Scientist: The target is a DUF4468 domain-containing protein from Mucilaginibacter.

Target sequence: MQKIHIRYLFFTLCILMPLVNYAQQDTTRIPIPMKNGKIYYEQTFASSKGKSELFELAGKWFASTFPDEPQALYKADKATGQITGTGMFKVITSNTGNYYWLKFDVAITVTDAGCFVTIGNYYEKPIEKGISNQYSKISYRWWDYRQGHPWSAEDKTLFNGLNQNTLQVISSFKQSINQ

Starting minibinder: MPFPPMTPAEVEAFYREIDRLEPAEITREQVRRLRQALDLTAGSPIAPRLREILHKYYVARDHADQ

Co-folded model of the target and the binder:
């Protein structure tokens, strides 16, 4: 009897909860932007430096920002203003030093008015003794994370690190083009 | 209400069951249980084994979508 009433009340609250859940989920949700349900960052930077100077600055930024990617796949097309390639950073997920490599696509469009930056298509590779050393799409883990509890505290640390490091990458780009 | 947590004996039994599966045979419900087991075993020798199983699952999902 009590269990039925609690479940019925809880179900009723779930019907009303879309607004309340949105306001109350900040401790378990990380503000990662998405496009079509997948992690995706984009940002526009206005500048008066002109296309040729911005393109040179963006190219220098890309060449120096990802030293851990031993052969950064980077394509620069000055005529179209497009710079594309792979970014990479690690996220430490434990006190014992195990971590994940994250790699992702970086695309920059340079115009006379500024730069447009997109980052997405993340892959993950866990680095820990006894774990096979292969990349997989992070979107599967991201979907599982968004389902809420119960799920690994490691995933919360991983996605916090993804967000913080991606924002640092974008901030460093902003700083580089404003030199 | 969240699931009641597995006891240590239940985690061990779950590990032995899921360790015998091919990655493609692992269900979404089993992934939910695996993630709970990882929280319950943090810092123990069984956690790296569970992480490897979960990693192989995600790799298999990636291959299946190609």
């Amino acid at each position: 009897m009590q269990k039925i009433h609690i479940r019925y009340l809880f179900f009723t609250l779930c019907i009303l909860m879309p607004l309340v859940n949105y306001a109350q989920q900040d401790t378990t949700r990380i503000p990662i932007p998405m496009k079509n349900g997948k992690i995706y960052y984009e940002q526009t930077f206005a500048s008066s430096k002109g296309k040729s100077e911005l393109f040179e600055l963006a190219g220098k930024w890309f060449a120096s920002t990802f030293p851990d990617e031993p052969q950064a796949l980077y394509k620069a097309d000055k005529a179209t203003g497009q710079i594309t390639g792979t970014g990479m950073f690690k996220v430490i997920t434990s006190n014992t030093g195990n971590y994940y490599w994250l790699k992702f696509d970086v695309a920059i469009t340079v115009t006379d008015a500024g730069c447009f930056v997109t980052i997405g298509n993340y892959y993950e590779k866990p680095i820990e003794k006894g774990i096979s050393n292969q990349y997989s799409k992070i979107s599967y883990r991201w979907w599982d994370y968004r389902q809420g509890h119960p799920w690994s505290a490691e995933d919360k640390t991983l996605f916090n690190g993804l967000n913080q490091n991606t924002l640092q990458v974008i901030s460093s780009f902003k700083q580089s083009i404003n030199q | 209400m969240p699931f009641p947590p597995m006891t240590p004996a239940e985690v061990e039994a779950f590990y032995r069951e899921i360790d015998r599966l091919e990655p493609a045979e692992i269900t979404r419900e089993q992934v939910r249980r695996l993630r709970q087991a990882l929280d319950l075993t943090a810092g123990s020798p069984i956690a790296p084994r569970l992480r490897e199983i979960l990693h192989k699952y995600y790799v298999a999902r990636d291959h299946a979508d190609q």

All complexes here are modelled, and the binding outcomes drawn from them are predictions, not measurements.

What happens with alanine in place of Asp65 in the binder's third helix?

Colleague: The mutant comes out behind in the prediction. Asp65 hydrogen-bonds to target Tyr140 and rests against it. Alanine cannot make that bond and only grazes the tyrosine, which probably explains the loss.

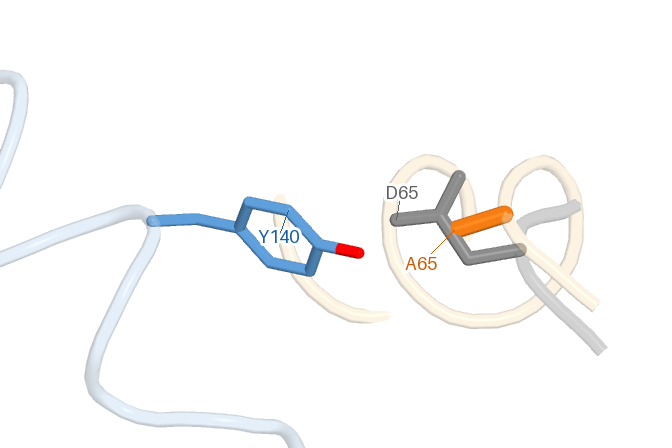
Alanine in place of Asp65 near Tyr140, with the old side chain gray, the new one orange and the target blue. Throughout, dashed lines are the polar contacts of just the one model drawn; the text goes by what most predictions agree on, which may be fewer bonds.

Scientist: And valine in place of Tyr58, on the same helix?

Colleague: The modelled interaction gets much weaker. Tyr58 lies against target Tyr140, Arg141 and Asp144, hydrogen-bonding to the last. Short, branched valine presumably cannot span that surface, and no reliable binding arrangement emerges.

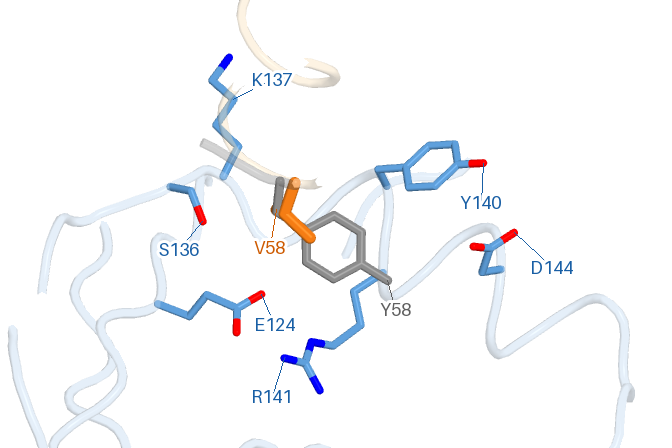
Valine in place of Tyr58, with target Tyr140, Arg141 and Asp144.

Scientist: What about phenylalanine in place of Leu54, a turn earlier?

Colleague: It falls far behind in the prediction. Leucine hardly reaches target Arg141, whereas the ring presses against it. The binder shifts, and its His55 loses contact with target Ile131 and the Ser132 backbone. The added bulk seems to displace useful neighbours.

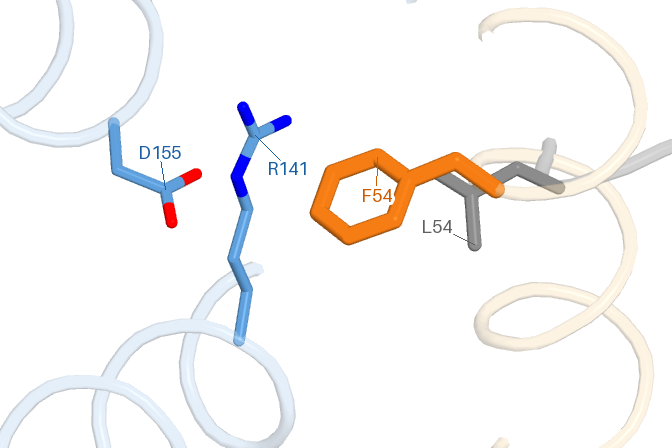
Phenylalanine in place of Leu54, with target Arg141 and Asp155.

Scientist: How does lysine in place of Asp62, also in helix 3, fare?

Colleague: It comes out ahead in the prediction and becomes the parent. Aspartate sits against target Ser136, Lys137 and Tyr140, while lysine only brushes Tyr135 and Tyr140. These sparser contacts do not explain the gain.

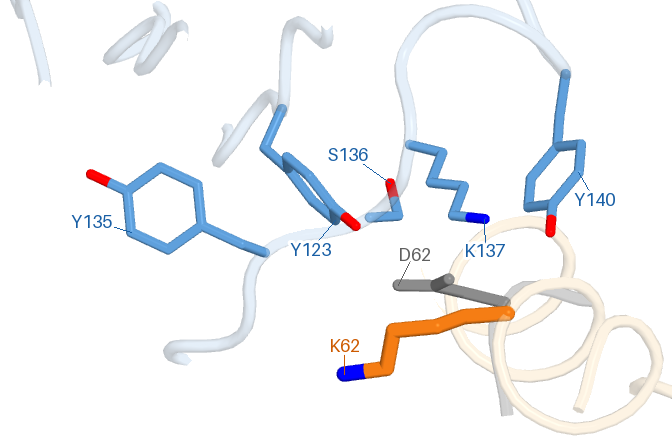
Lysine in place of Asp62, with target Tyr135, Ser136, Lys137 and Tyr140.

Scientist: Then methionine in place of that Lys62?

Colleague: The modelled interaction gets stronger, so Met62 is carried forward. Where lysine made glancing contact, methionine nestles against target Tyr123, Ser136, Lys137 and Tyr140. A flexible, uncharged chain plausibly suits this partly aromatic patch, even though the binder shifts and loses two salt bridges elsewhere.

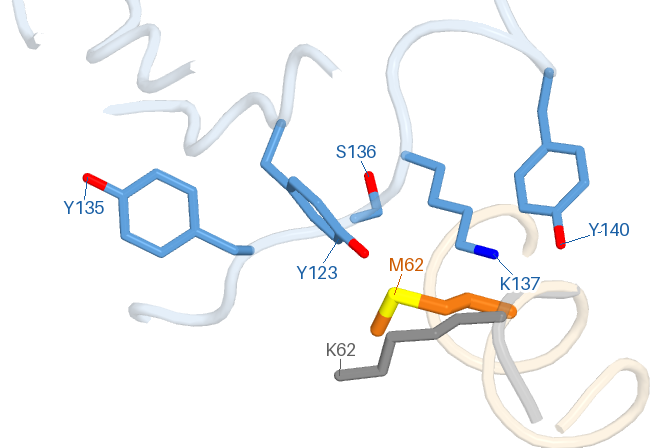
Methionine in place of Lys62, with target Tyr123, Ser136, Lys137 and Tyr140.

Scientist: What does arginine in place of Tyr58 do?

Colleague: The prediction puts it far behind the parent. Arginine still touches target Tyr140 and Arg141, and trades the hydrogen bond with Asp144 for a salt bridge. But its positive charge sits close to Arg141, a likely source of repulsion, and the binder shifts.

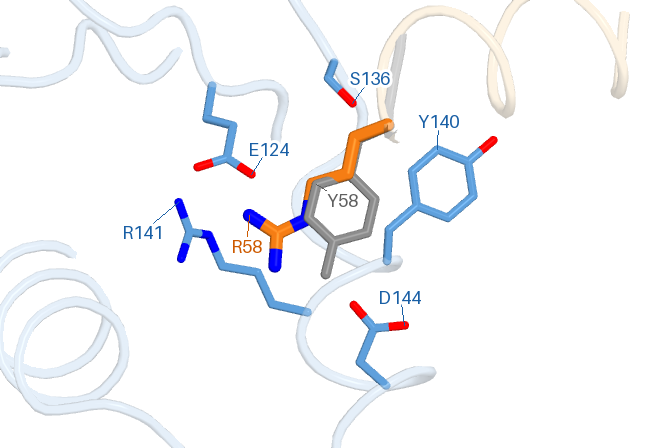
Arginine in place of Tyr58, with target Tyr140, Arg141 and Asp144.

Scientist: Suppose we combine leucine in place of Arg35 and lysine in place of Gln36, in helix 2, with isoleucine in place of Glu52, in helix 3?

Colleague: The modelled interaction weakens sharply, with no dependable placement of the binder. In the parent, Arg35 forms a salt bridge with target Asp155 and hydrogen bonds to the Asp144 and Pro150 backbones, Gln36 touches Pro150, and Glu52 touches Ile131. Leucine cannot make arginine's polar links, but no substitution can be singled out.

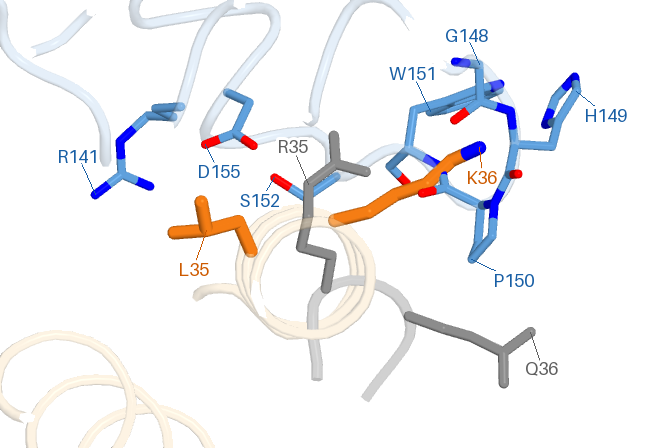
Leucine in place of Arg35 and lysine in place of Gln36, with target Pro150, Trp151 and Asp155.

Scientist: And methionine in place of Asp39 in helix 2, tyrosine in place of His55 and asparagine in place of Tyr58?

Colleague: This mutant comes out behind in the prediction. It docks differently, with Met39 against target Lys137 and Tyr140, whereas Asp39 met Ser152 and the Ala153 backbone. Tyr55 finds no lasting partner, forfeiting histidine's bonds to the target's Ser132 and Gln134 backbones. Asn58 keeps the Asp144 bond without the ring's packing. Any of these could contribute.

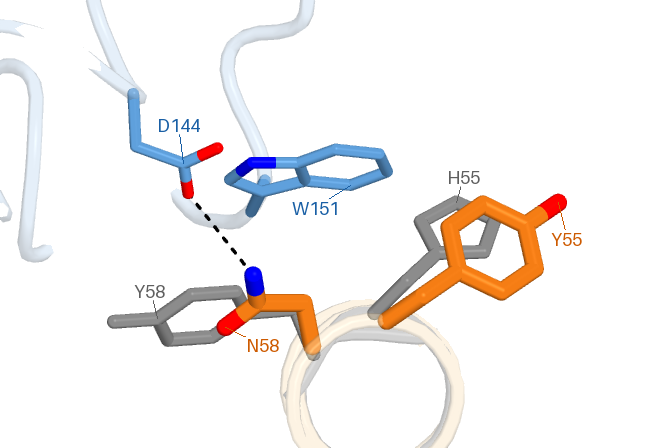
Asparagine in place of Tyr58 and tyrosine in place of His55, with target Asp144 and Trp151.

Scientist: What of tyrosine in place of Arg28, arginine in place of Val31 and tyrosine in place of Asp39, all in helix 2?

Colleague: Together they make the modelled interaction far weaker. The parent's Arg28 leans on target Trp143, Val31 skims Asp144, and Asp39 bonds to the Ala153 backbone. The mutant has no trustworthy docking position, so the cause stays open.

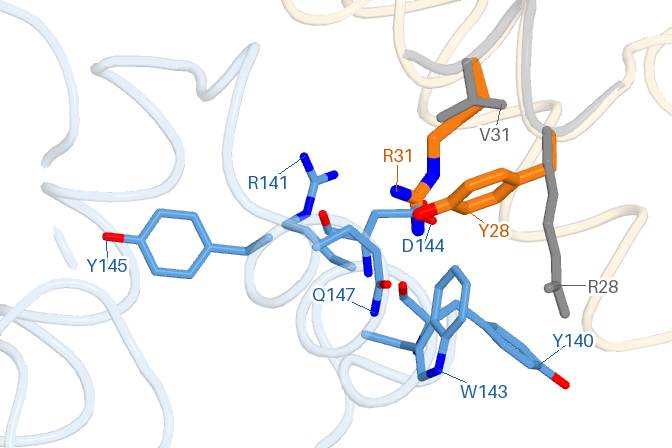
Tyrosine in place of Arg28 and arginine in place of Val31, with target Trp143, Asp144 and Gln147.

Scientist: Does isoleucine in place of Met1, in the opening loop, matter?

Colleague: The prediction is about level, and the parent stays. Methionine only grazes target His149 and isoleucine holds no contact, so this end appears to contribute little.

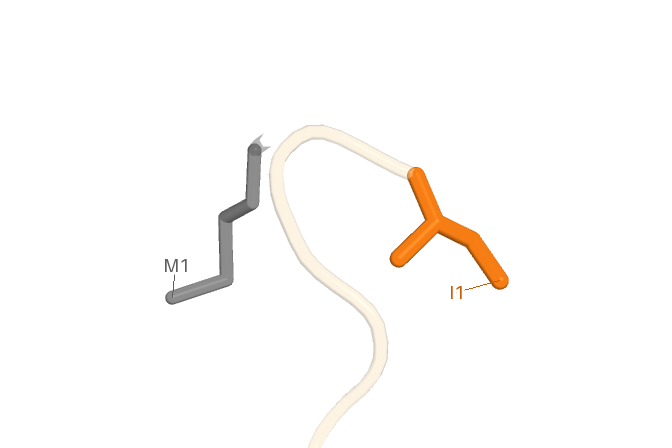
Isoleucine in place of Met1, with no target residue near enough to draw.

Scientist: And histidine in place of Arg28?

Colleague: The modelled interaction gets weaker. Arginine's long side chain lies against target Trp143, a favourable partner for a positive charge. The shorter histidine apparently cannot reach it, and binder Phe3 also loses target Pro150.

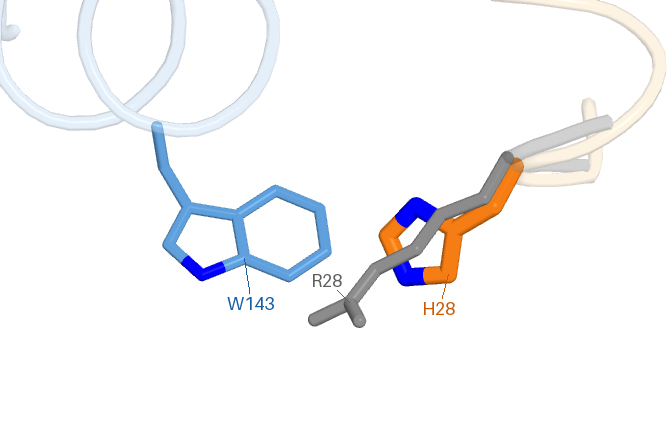
Histidine in place of Arg28, with target Trp143.

Scientist: How about isoleucine in place of Phe3, in the loop?

Colleague: Little changes in the prediction, so Phe3 stays. Its contact with target Pro150 gives way to a light touch on His149, suggesting the ring is dispensable.

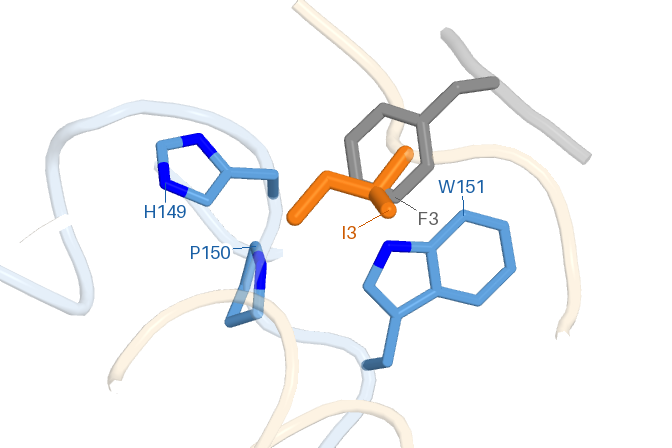
Isoleucine in place of Phe3, with target His149, Pro150 and Trp151.

Scientist: What about glutamine in place of Pro2, tyrosine in place of Arg28 and, in helix 3, phenylalanine in place of Pro48?

Colleague: The mutant lands far behind in the prediction. Gln2 gives up a faint touch on target His149, Tyr28 reaches His149 as well as Trp143, and Phe48 covers Glu128, Lys129 and Gly130, a loop proline barely met. Binder Arg35 now nears the like-charged target Arg141, which may offset the extra packing, but the responsible substitution is unclear.

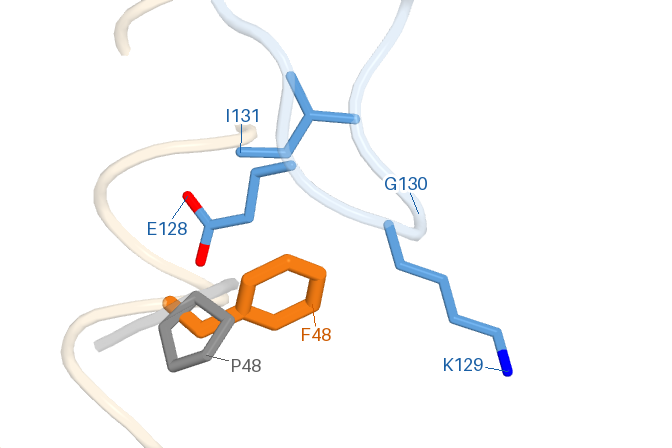
Phenylalanine in place of Pro48, with target Glu128, Lys129, Gly130 and Ile131.

Scientist: And valine in place of Pro5 in the loop, tyrosine in place of Arg32 in helix 2 and threonine in place of Pro48?

Colleague: The prediction puts this mutant ahead, and it becomes the parent. Tyr32 lies against target Asp144, Gln147 and His149, where arginine touched Pro150. Thr48's hydroxyl bonds to target Glu128, which proline cannot do, and binder Arg51 regains a salt bridge with target Glu154. Position 5 has no steady contact either way. The new contacts plausibly help, though none is tested alone.

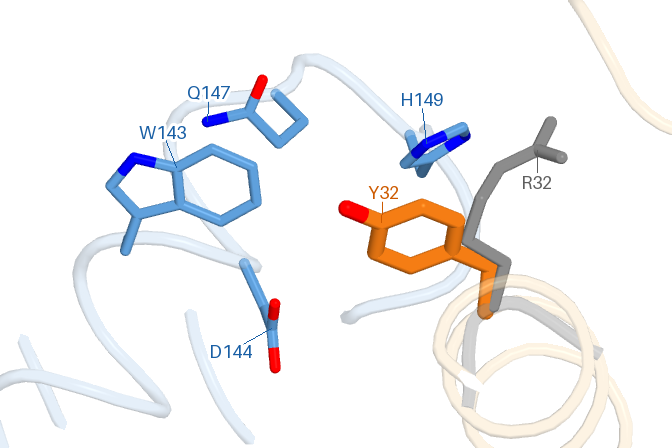
Tyrosine in place of Arg32, with target Asp144, Gln147 and His149.

Scientist: What follows from phenylalanine in place of Val31, tyrosine in place of Arg35 and arginine in place of Glu52?

Colleague: A much weaker modelled interaction. Phe31 loses valine's slight touch on target Asp144. Tyr35 bonds to Asp144 but gives up the Asp155 salt bridge, and Arg52 trades glutamate's hydrogen bonds with Ser132 for one to the Gly130 backbone. Those lost polar links are likely, though inseparable, causes.

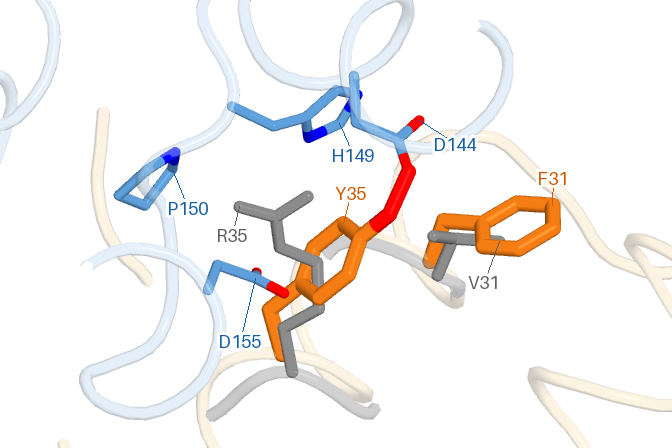
Tyrosine in place of Arg35 and phenylalanine in place of Val31, with target Asp144, His149 and Asp155.

Scientist: And phenylalanine in place of Tyr58?

Colleague: The modelled interaction is essentially unchanged, and the parent stays. The ring still lies against target Tyr140 and Arg141, without the Asp144 hydrogen bond. Given the valine and arginine results, the ring seems to matter more than the hydroxyl.

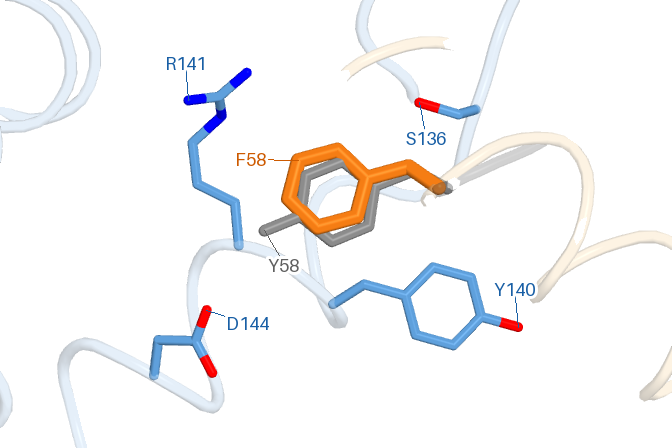
Phenylalanine in place of Tyr58, with target Tyr140, Arg141 and Asp144.

Scientist: What about leucine in place of Val5?

Colleague: It draws level in the prediction, so Val5 remains. Neither side chain keeps contact with the target.

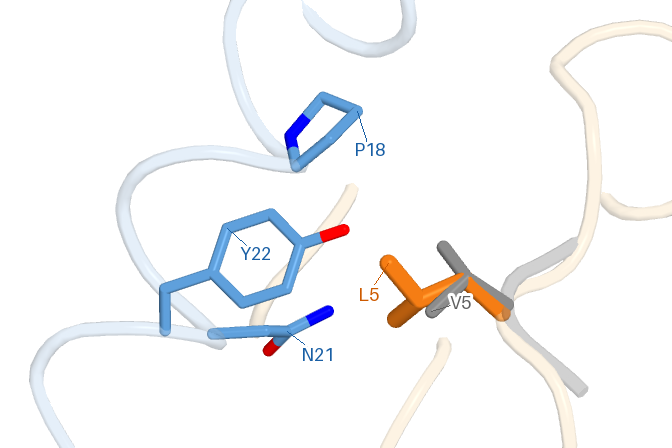
Leucine in place of Val5, with target Pro18, Asn21 and Tyr22.

Scientist: Which design is best overall?

Colleague: The one carrying Val5, Tyr32, Thr48 and Met62, far ahead of the start in the prediction and with a confidently modelled interface.

Its sequence is: MPFPVMTPAEVEAFYREIDRLEPAEITREQVYRLRQALDLTAGSPIATRLREILHKYYVARMHADQ

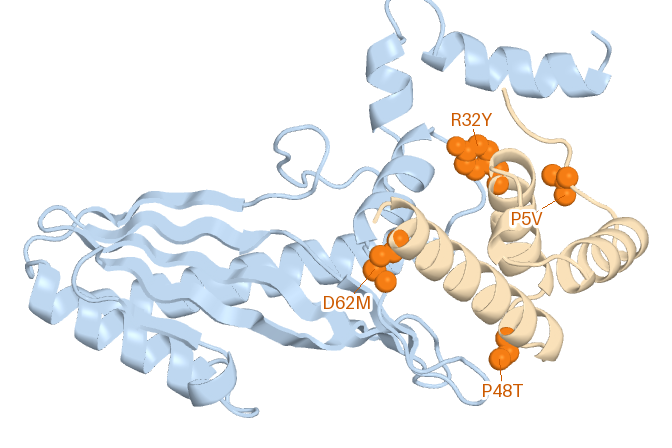
The whole final complex, target pale blue and binder pale orange, with side chains that differ from the start as orange spheres.

Scientist: So what does this target want from a binder?

Colleague: The predictions favor helices 2 and 3 carrying the interface. Around target Tyr140, they favor an aromatic ring at binder position 58, methionine at 62 and a hydrogen-bonding aspartate at 65. Binder Arg28 appears to suit target Trp143.

Support for the rest comes from combined substitutions: binder Tyr32 against target His149, Arg35 paired with Asp155, Asp39 bonding to Ala153, and Thr48, Glu52 and His55 hydrogen-bonding along the target loop from Glu128 to Gln134.

The predictions disfavor a small or positive side chain at binder position 58, a bulky ring at 54, and trading polar links for mere packing. Hydrophobic swaps at positions 1, 3 and 5 make little predicted difference.